# Side-chain changes in a minibinder against a DUF2147 domain-containing protein

The most distinctive residue at this site was a glycine. It lay in a strand of our target, a DUF2147 domain-containing protein, where its lack of a side chain left the backbone exposed among hydrophobic neighbours.

The target sequence: MKPCSLPIAAASLLALCWPAAASAEPYYGLWRNPKDSVRVRTHPCGARLCGTVEWANDKAKADAREGGTENLVGTELFRDFRPGKNDIWRGKVFVPDMNKTFSGTLTVTDGGGTLRARGCLFAGVGCKSQYWTRIDEAAPR

The starting binder, 70 residues long: NNNNSAEDGFMELFRFYALQVMRELAAAGMLDLEDEEVVRYIIMEAMRRAFEEFFRHFDFLGGAGQDDQD

Every structure and effect here came from a prediction model; nobody measured binding.

The binder's first helix lay against the target's Lys100, Thr101 and Phe102, while its second crossed that glycine, Gly119, and reached Lys128 and Gln130. Each variant was made from, and compared with, the best design so far, which I'll call the reference.

Variant 1. We begin in the first helix with Phe10→Leu, where the ring had rested on the target's Leu121 and Phe122. The variant ranked lower and was set aside. It could not be placed reliably on the target, so I can only infer that the smaller leucine covered this hydrophobic loop less well.

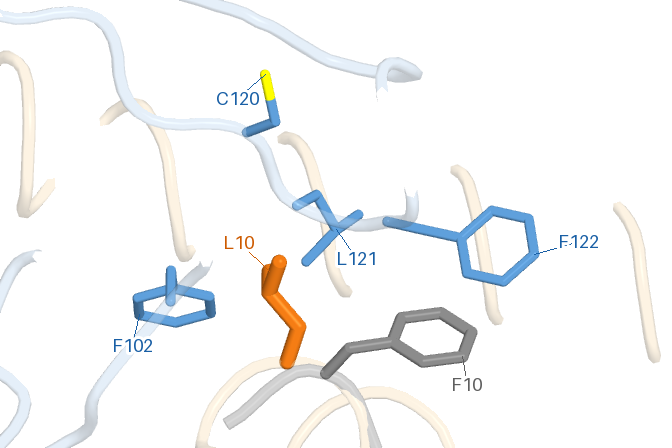
Phe10→Leu laid onto the reference pose, with the old side chain gray, the new one orange, and target residues including Leu121 and Phe122 blue. Here and below, any dashes link polar atoms that lie close in one sampled model; only those that persist from model to model count as bonds in the text.

Variant 2. Ala6→Gln and Gly62→Tyr came together. Ala6, in the opening loop, had grazed the target's Lys92, Thr101 and Phe102; Gly62, in the second helix, had grazed the target's Asn33 and Lys35. The ranking hardly moved, and neither change was kept. Tyr62 lay against target Gln130 and Trp132, while Gln6 brushed Asn99 and Thr101. The changes may each have been neutral, or may have cancelled out.

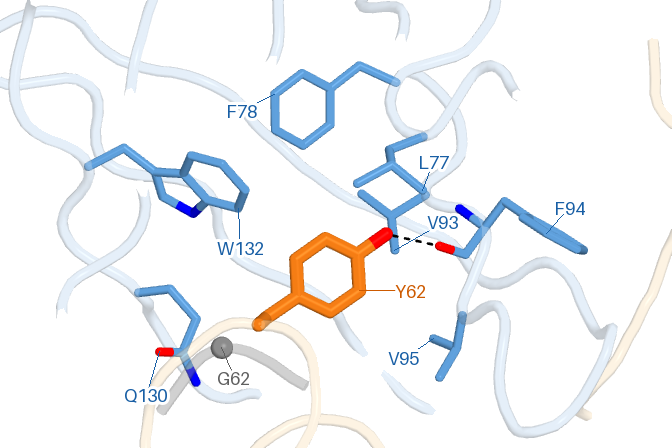
Gly62→Tyr, with target residues including Gln130 and Trp132.

Variant 3. Glu7→Ala removed a first-helix charge that had only skimmed the target's Thr101. The predicted effect was neutral, so the reference stood. Ala7 had no lasting contact, suggesting that the glutamate had contributed little. Elsewhere, binder Phe51 met target Val125 and binder Gly63 gained a backbone hydrogen bond to target Lys35, without evident benefit.

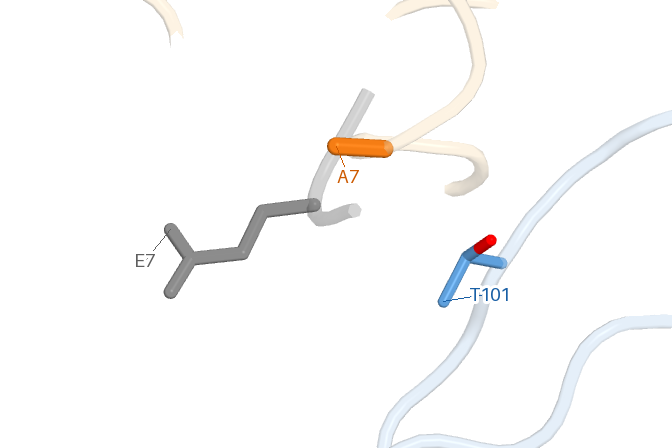
Glu7→Ala near target Thr101, with the old binder laid onto the new pose.

Variant 4. Phe51→Lys replaced a second-helix ring that had touched the target's Leu121 and Gly126. This variant ranked higher and became the reference. Lys51 retained only Gly126, but binder Ala50 took up Leu121. Binder Phe60 also reached target Ala60 and Asp97, while binder Leu61 left Asp97. Perhaps removing the ring let the helix settle better.

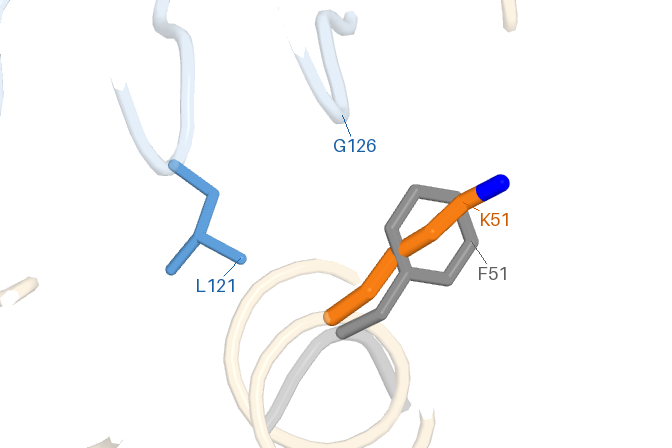
Phe51→Lys beside target Leu121 and Gly126.

Variant 5. One turn along came Phe54→Met, where the ring had covered the target's Phe102, Gly119, Cys120 and Leu121. Predicted binding was essentially unchanged, and phenylalanine stayed. Methionine held all those partners except Leu121, and binder Phe60 picked up target Val38. A flexible hydrophobic chain could apparently stand in for the ring.

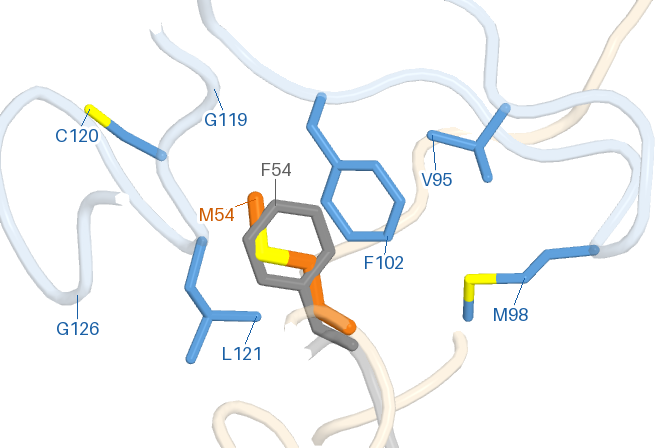
Phe54→Met among target Phe102, Gly119, Cys120 and Leu121.

Variant 6. Phe58→Trp enlarged a second-helix residue that had sat against the target's Gly119, Lys128 and Gln130, with a backbone hydrogen bond to Gln130. The change was predicted to stabilize the complex and was carried forward. Tryptophan preserved those contacts, reached target Val93, Val95 and Arg118, and hydrogen-bonded to the Lys128 backbone, although binder Phe60 left target Ala60. The indole probably filled the space over the glycine more completely, while offering an NH that phenylalanine lacks.

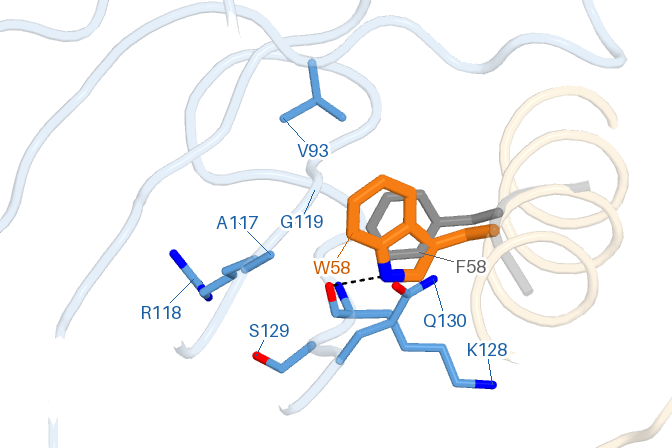
Phe58→Trp, with target Val93, Arg118, Gly119, Lys128 and Gln130.

Variant 7. Gly9→Glu added a side chain where the first helix had made a backbone-to-backbone hydrogen bond with the target's Thr101. The predicted effect was strongly negative, and glycine remained. No dependable arrangement of the complex emerged. Most likely, such a close approach between backbones left no room for glutamate.

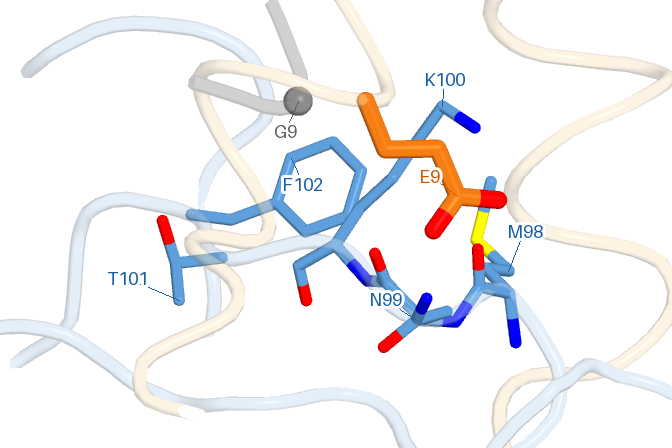
Gly9→Glu laid onto the reference pose, by target Lys100, Thr101 and Phe102.

Variant 8. Leu61→Tyr altered a second-helix residue that had touched target Pro96 and made a backbone hydrogen bond to target Asn33. It ranked about level with the reference and was not adopted. Tyrosine kept these interactions and added the target's Val38 and Val95, so extra contact alone did not ensure a gain.

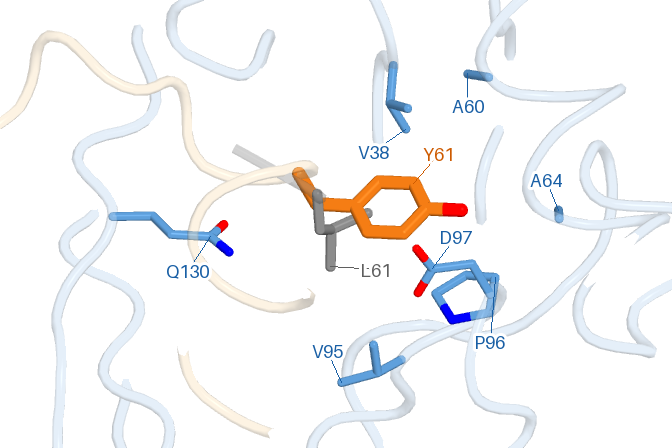
Leu61→Tyr near target Val38, Val95 and Pro96.

Variant 9. Gly65→Trp fell in the binder's tail, where glycine had no consistent partner. The variant ranked far lower and was dropped. The binder shifted, its Asp59 no longer packed against target Lys128, and Trp65 merely brushed that lysine. The tail may have needed glycine's flexibility, though the contacts did not settle the cause.

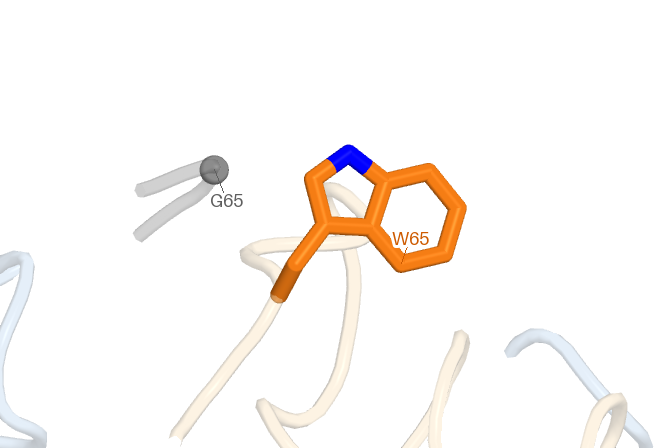
Gly65→Trp, with the old binder laid onto the new pose and no target residue near enough to draw.

Variant 10. Back in the first helix, Asp8→Gln replaced a residue in glancing contact with the target's Thr101. This was predicted to strengthen binding, giving us a new reference. Gln8 itself still only grazed Thr101, but binder Ala6 gained a backbone-to-backbone hydrogen bond with target Ser103. Binder Phe60 also met target Ala60 and Pro96, while binder Asp59 lost its packing against Lys128. The benefit seemed indirect, possibly through better seating of the opening loop.

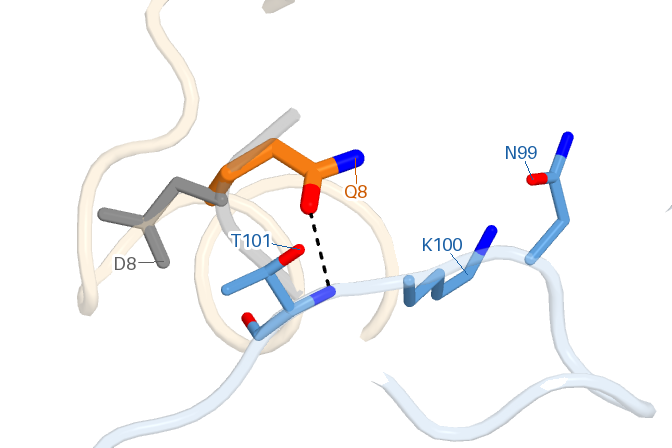
Asp8→Gln alongside target Asn99, Lys100 and Thr101.

Variant 11. Ala6→Gln returned, this time alone. By now the alanine nestled against the target's Lys92 and Ser103, with that backbone bond to Ser103. The change was predicted to weaken binding and was not retained. Glutamine kept the packing but lost the bond, plausibly because its bulk displaced the backbone. That would fit variant 2, where there had been no such bond to lose, although a second change clouded that comparison.

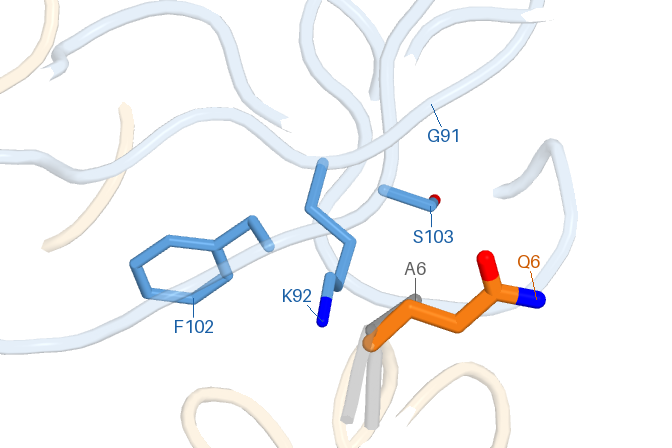
Ala6→Gln next to target Lys92 and Ser103.

Variant 12. Phe54→Tyr added a hydroxyl to the ring lying over the target's Phe102, Gly119, Cys120 and Leu121. A large negative effect was predicted, so the reference held. Tyrosine maintained the packing and even hydrogen-bonded to the backbones of Gly119 and Cys120. The contacts did not explain the drop; perhaps those bonds failed to repay the cost of stripping water from the hydroxyl.

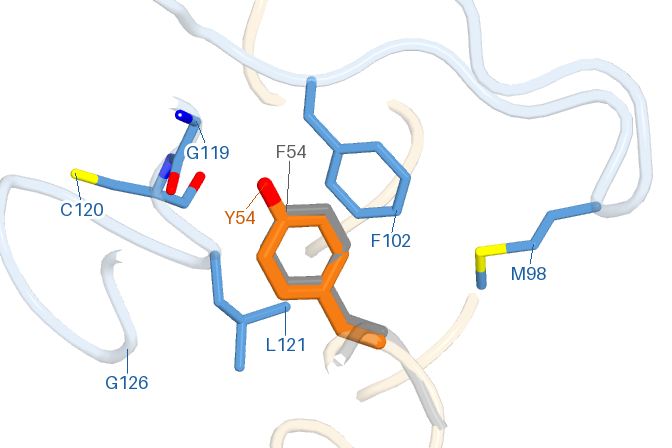
Phe54→Tyr, with target Phe102, Gly119, Cys120 and Leu121.

Variant 13. Phe10→Tyr put the same hydroxyl on the ring facing the target's Leu121 and Phe122. The ranking was about the same, and Phe10 stayed. Tyrosine held on to these partners. Taken with the leucine variant, this suggested that the loop favored an aromatic face.

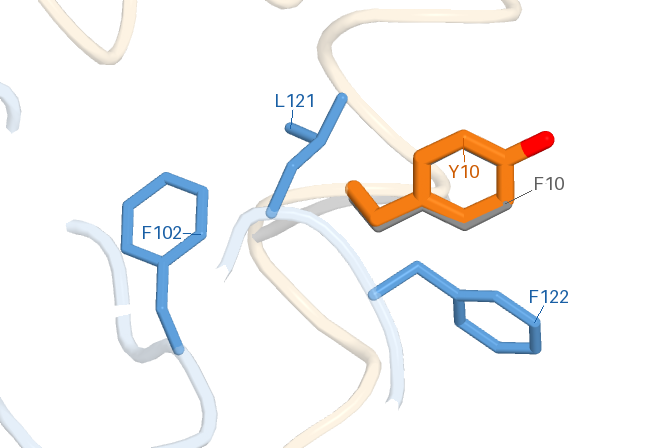
Phe10→Tyr beside target Phe102, Leu121 and Phe122.

Variant 14. Phe60→Asn was paired with Gln69→Asp. Phe60, in the second helix, had leaned on the target's Ala60, Asp63, Pro96 and Asp97; Gln69, in the tail, had skimmed target Lys128. Together they ranked higher, and both entered the reference. Asn60 hydrogen-bonded to target Asp63 and Asp97, while Asp69 had no persistent contact. Binder Asp59 regained its packing against Lys128, and binder Gly62 lost a backbone hydrogen bond to target Gln130. An amide plausibly suited the acidic patch better than a ring, but neither change was tested alone.

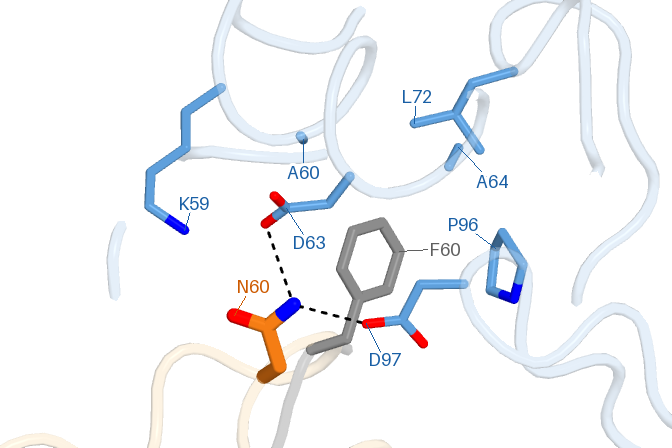
Phe60→Asn among target Ala60, Asp63, Pro96 and Asp97.

Variant 15. Trp58→Ser shortened the residue that had spanned the target's Val93, Val95, Ala117, Arg118 and Gly119 and hydrogen-bonded to Lys128 and Gln130. It was predicted to destabilize the complex greatly, and tryptophan was kept. Serine touched only target Met98 as the binder moved, and the opening loop traded target Lys92 and Ser103 for Thr101 and Phe102. The large ring had probably anchored the whole arrangement.

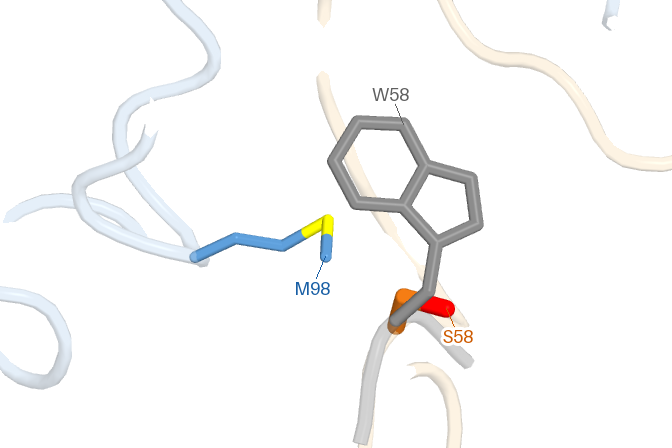
Trp58→Ser near target Met98, with the old binder laid onto the new pose.

Variant 16. Phe54→Asn came with Gly63→Val. The ring had covered the target's Phe102 and Gly119 through Leu121, whereas the tail glycine had just brushed target Lys35. The pair ranked far lower and was discarded. The model gave no trustworthy placement. Losing hydrophobic bulk at position 54 was a likely cause, but the valine could also have contributed.

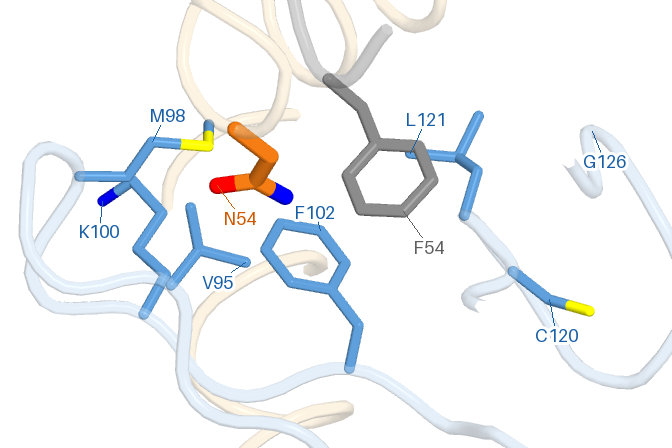
Phe54→Asn laid onto the reference pose, with target Phe102, Cys120 and Leu121.

Variant 17. Asn1→Gln lengthened the binder's first residue, which had made no regular contact with the target. The predicted effect was negligible, leaving the reference as it was. Glutamine found no partner either, presumably because this end lay outside the interface.

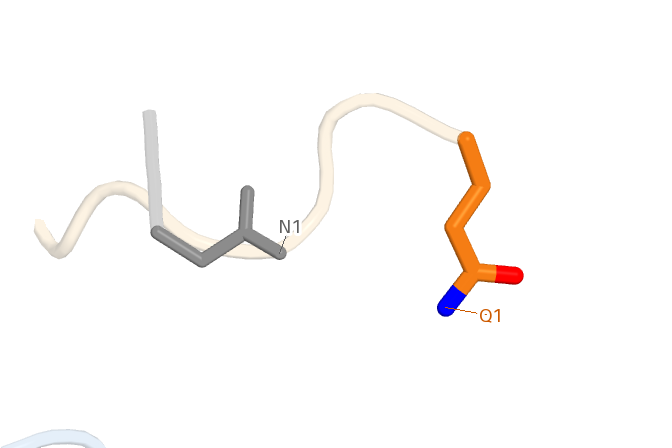
Asn1→Gln, with the old binder laid onto the new pose and no target residue within drawing range.

Variant 18. Phe54→Tyr was tried on the updated reference, where the ring still met the target's Phe102, Gly119, Cys120 and Leu121. It ranked lower, though less steeply than before, and was not kept. The hydrogen bonds to the Gly119 and Cys120 backbones reappeared, and binder Trp58 lost target Val95. Again, the position seemed to prefer a nonpolar side chain.

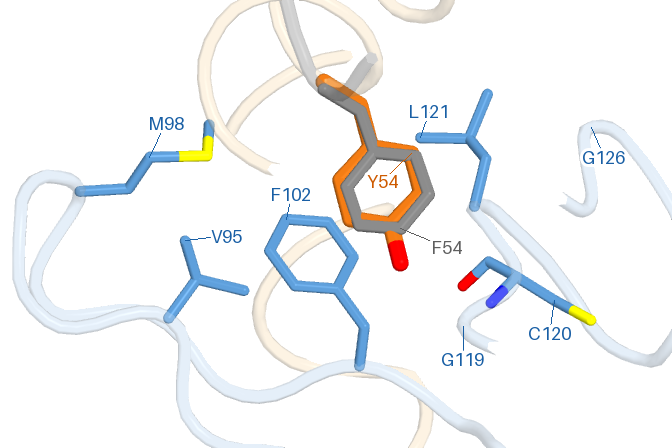
Phe54→Tyr, with target Val95, Phe102, Gly119, Cys120 and Leu121.

The best design overall was therefore variant 14, carrying Asp8→Gln, Phe51→Lys, Phe58→Trp, Phe60→Asn and Gln69→Asp. It ranked far higher than the start, and its interface was predicted with confidence.

Its sequence: NNNNSAEQGFMELFRFYALQVMRELAAAGMLDLEDEEVVRYIIMEAMRRAKEEFFRHWDNLGGAGQDDDD

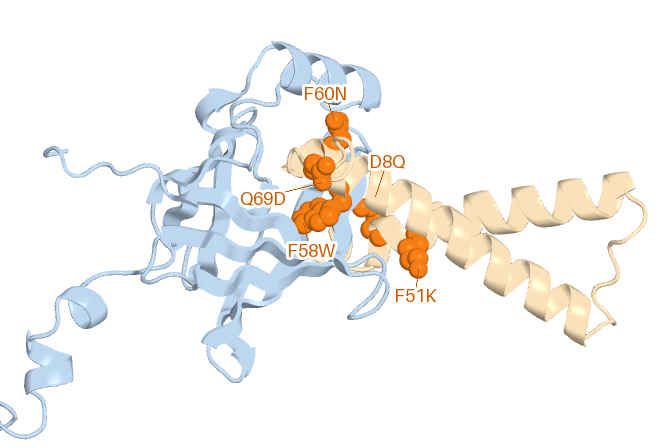
The whole final complex, with the target pale blue, the binder pale orange, and side chains that differ from the start as orange spheres.

So what did this target want from a binder? The predictions favored a hydrophobic centre on the second helix, over target Gly119: tryptophan at binder position 58, and phenylalanine or methionine at 54. Around it, they preferred lysine to phenylalanine at 51. They also favored Asn60 facing the target's aspartates, though only in combination with Asp69.

Toward the binder's other end, they favored an aromatic ring at 10 against target Leu121 and Phe122, glutamine over aspartate at 8, and the small residues Ala6 and Gly9 where the binder's backbone paired with the target's strand. The things to avoid, by these predictions, were added bulk at those backbone contacts, leucine at 10, polar groups at 54, a small side chain at 58, and tryptophan in place of the tail's Gly65.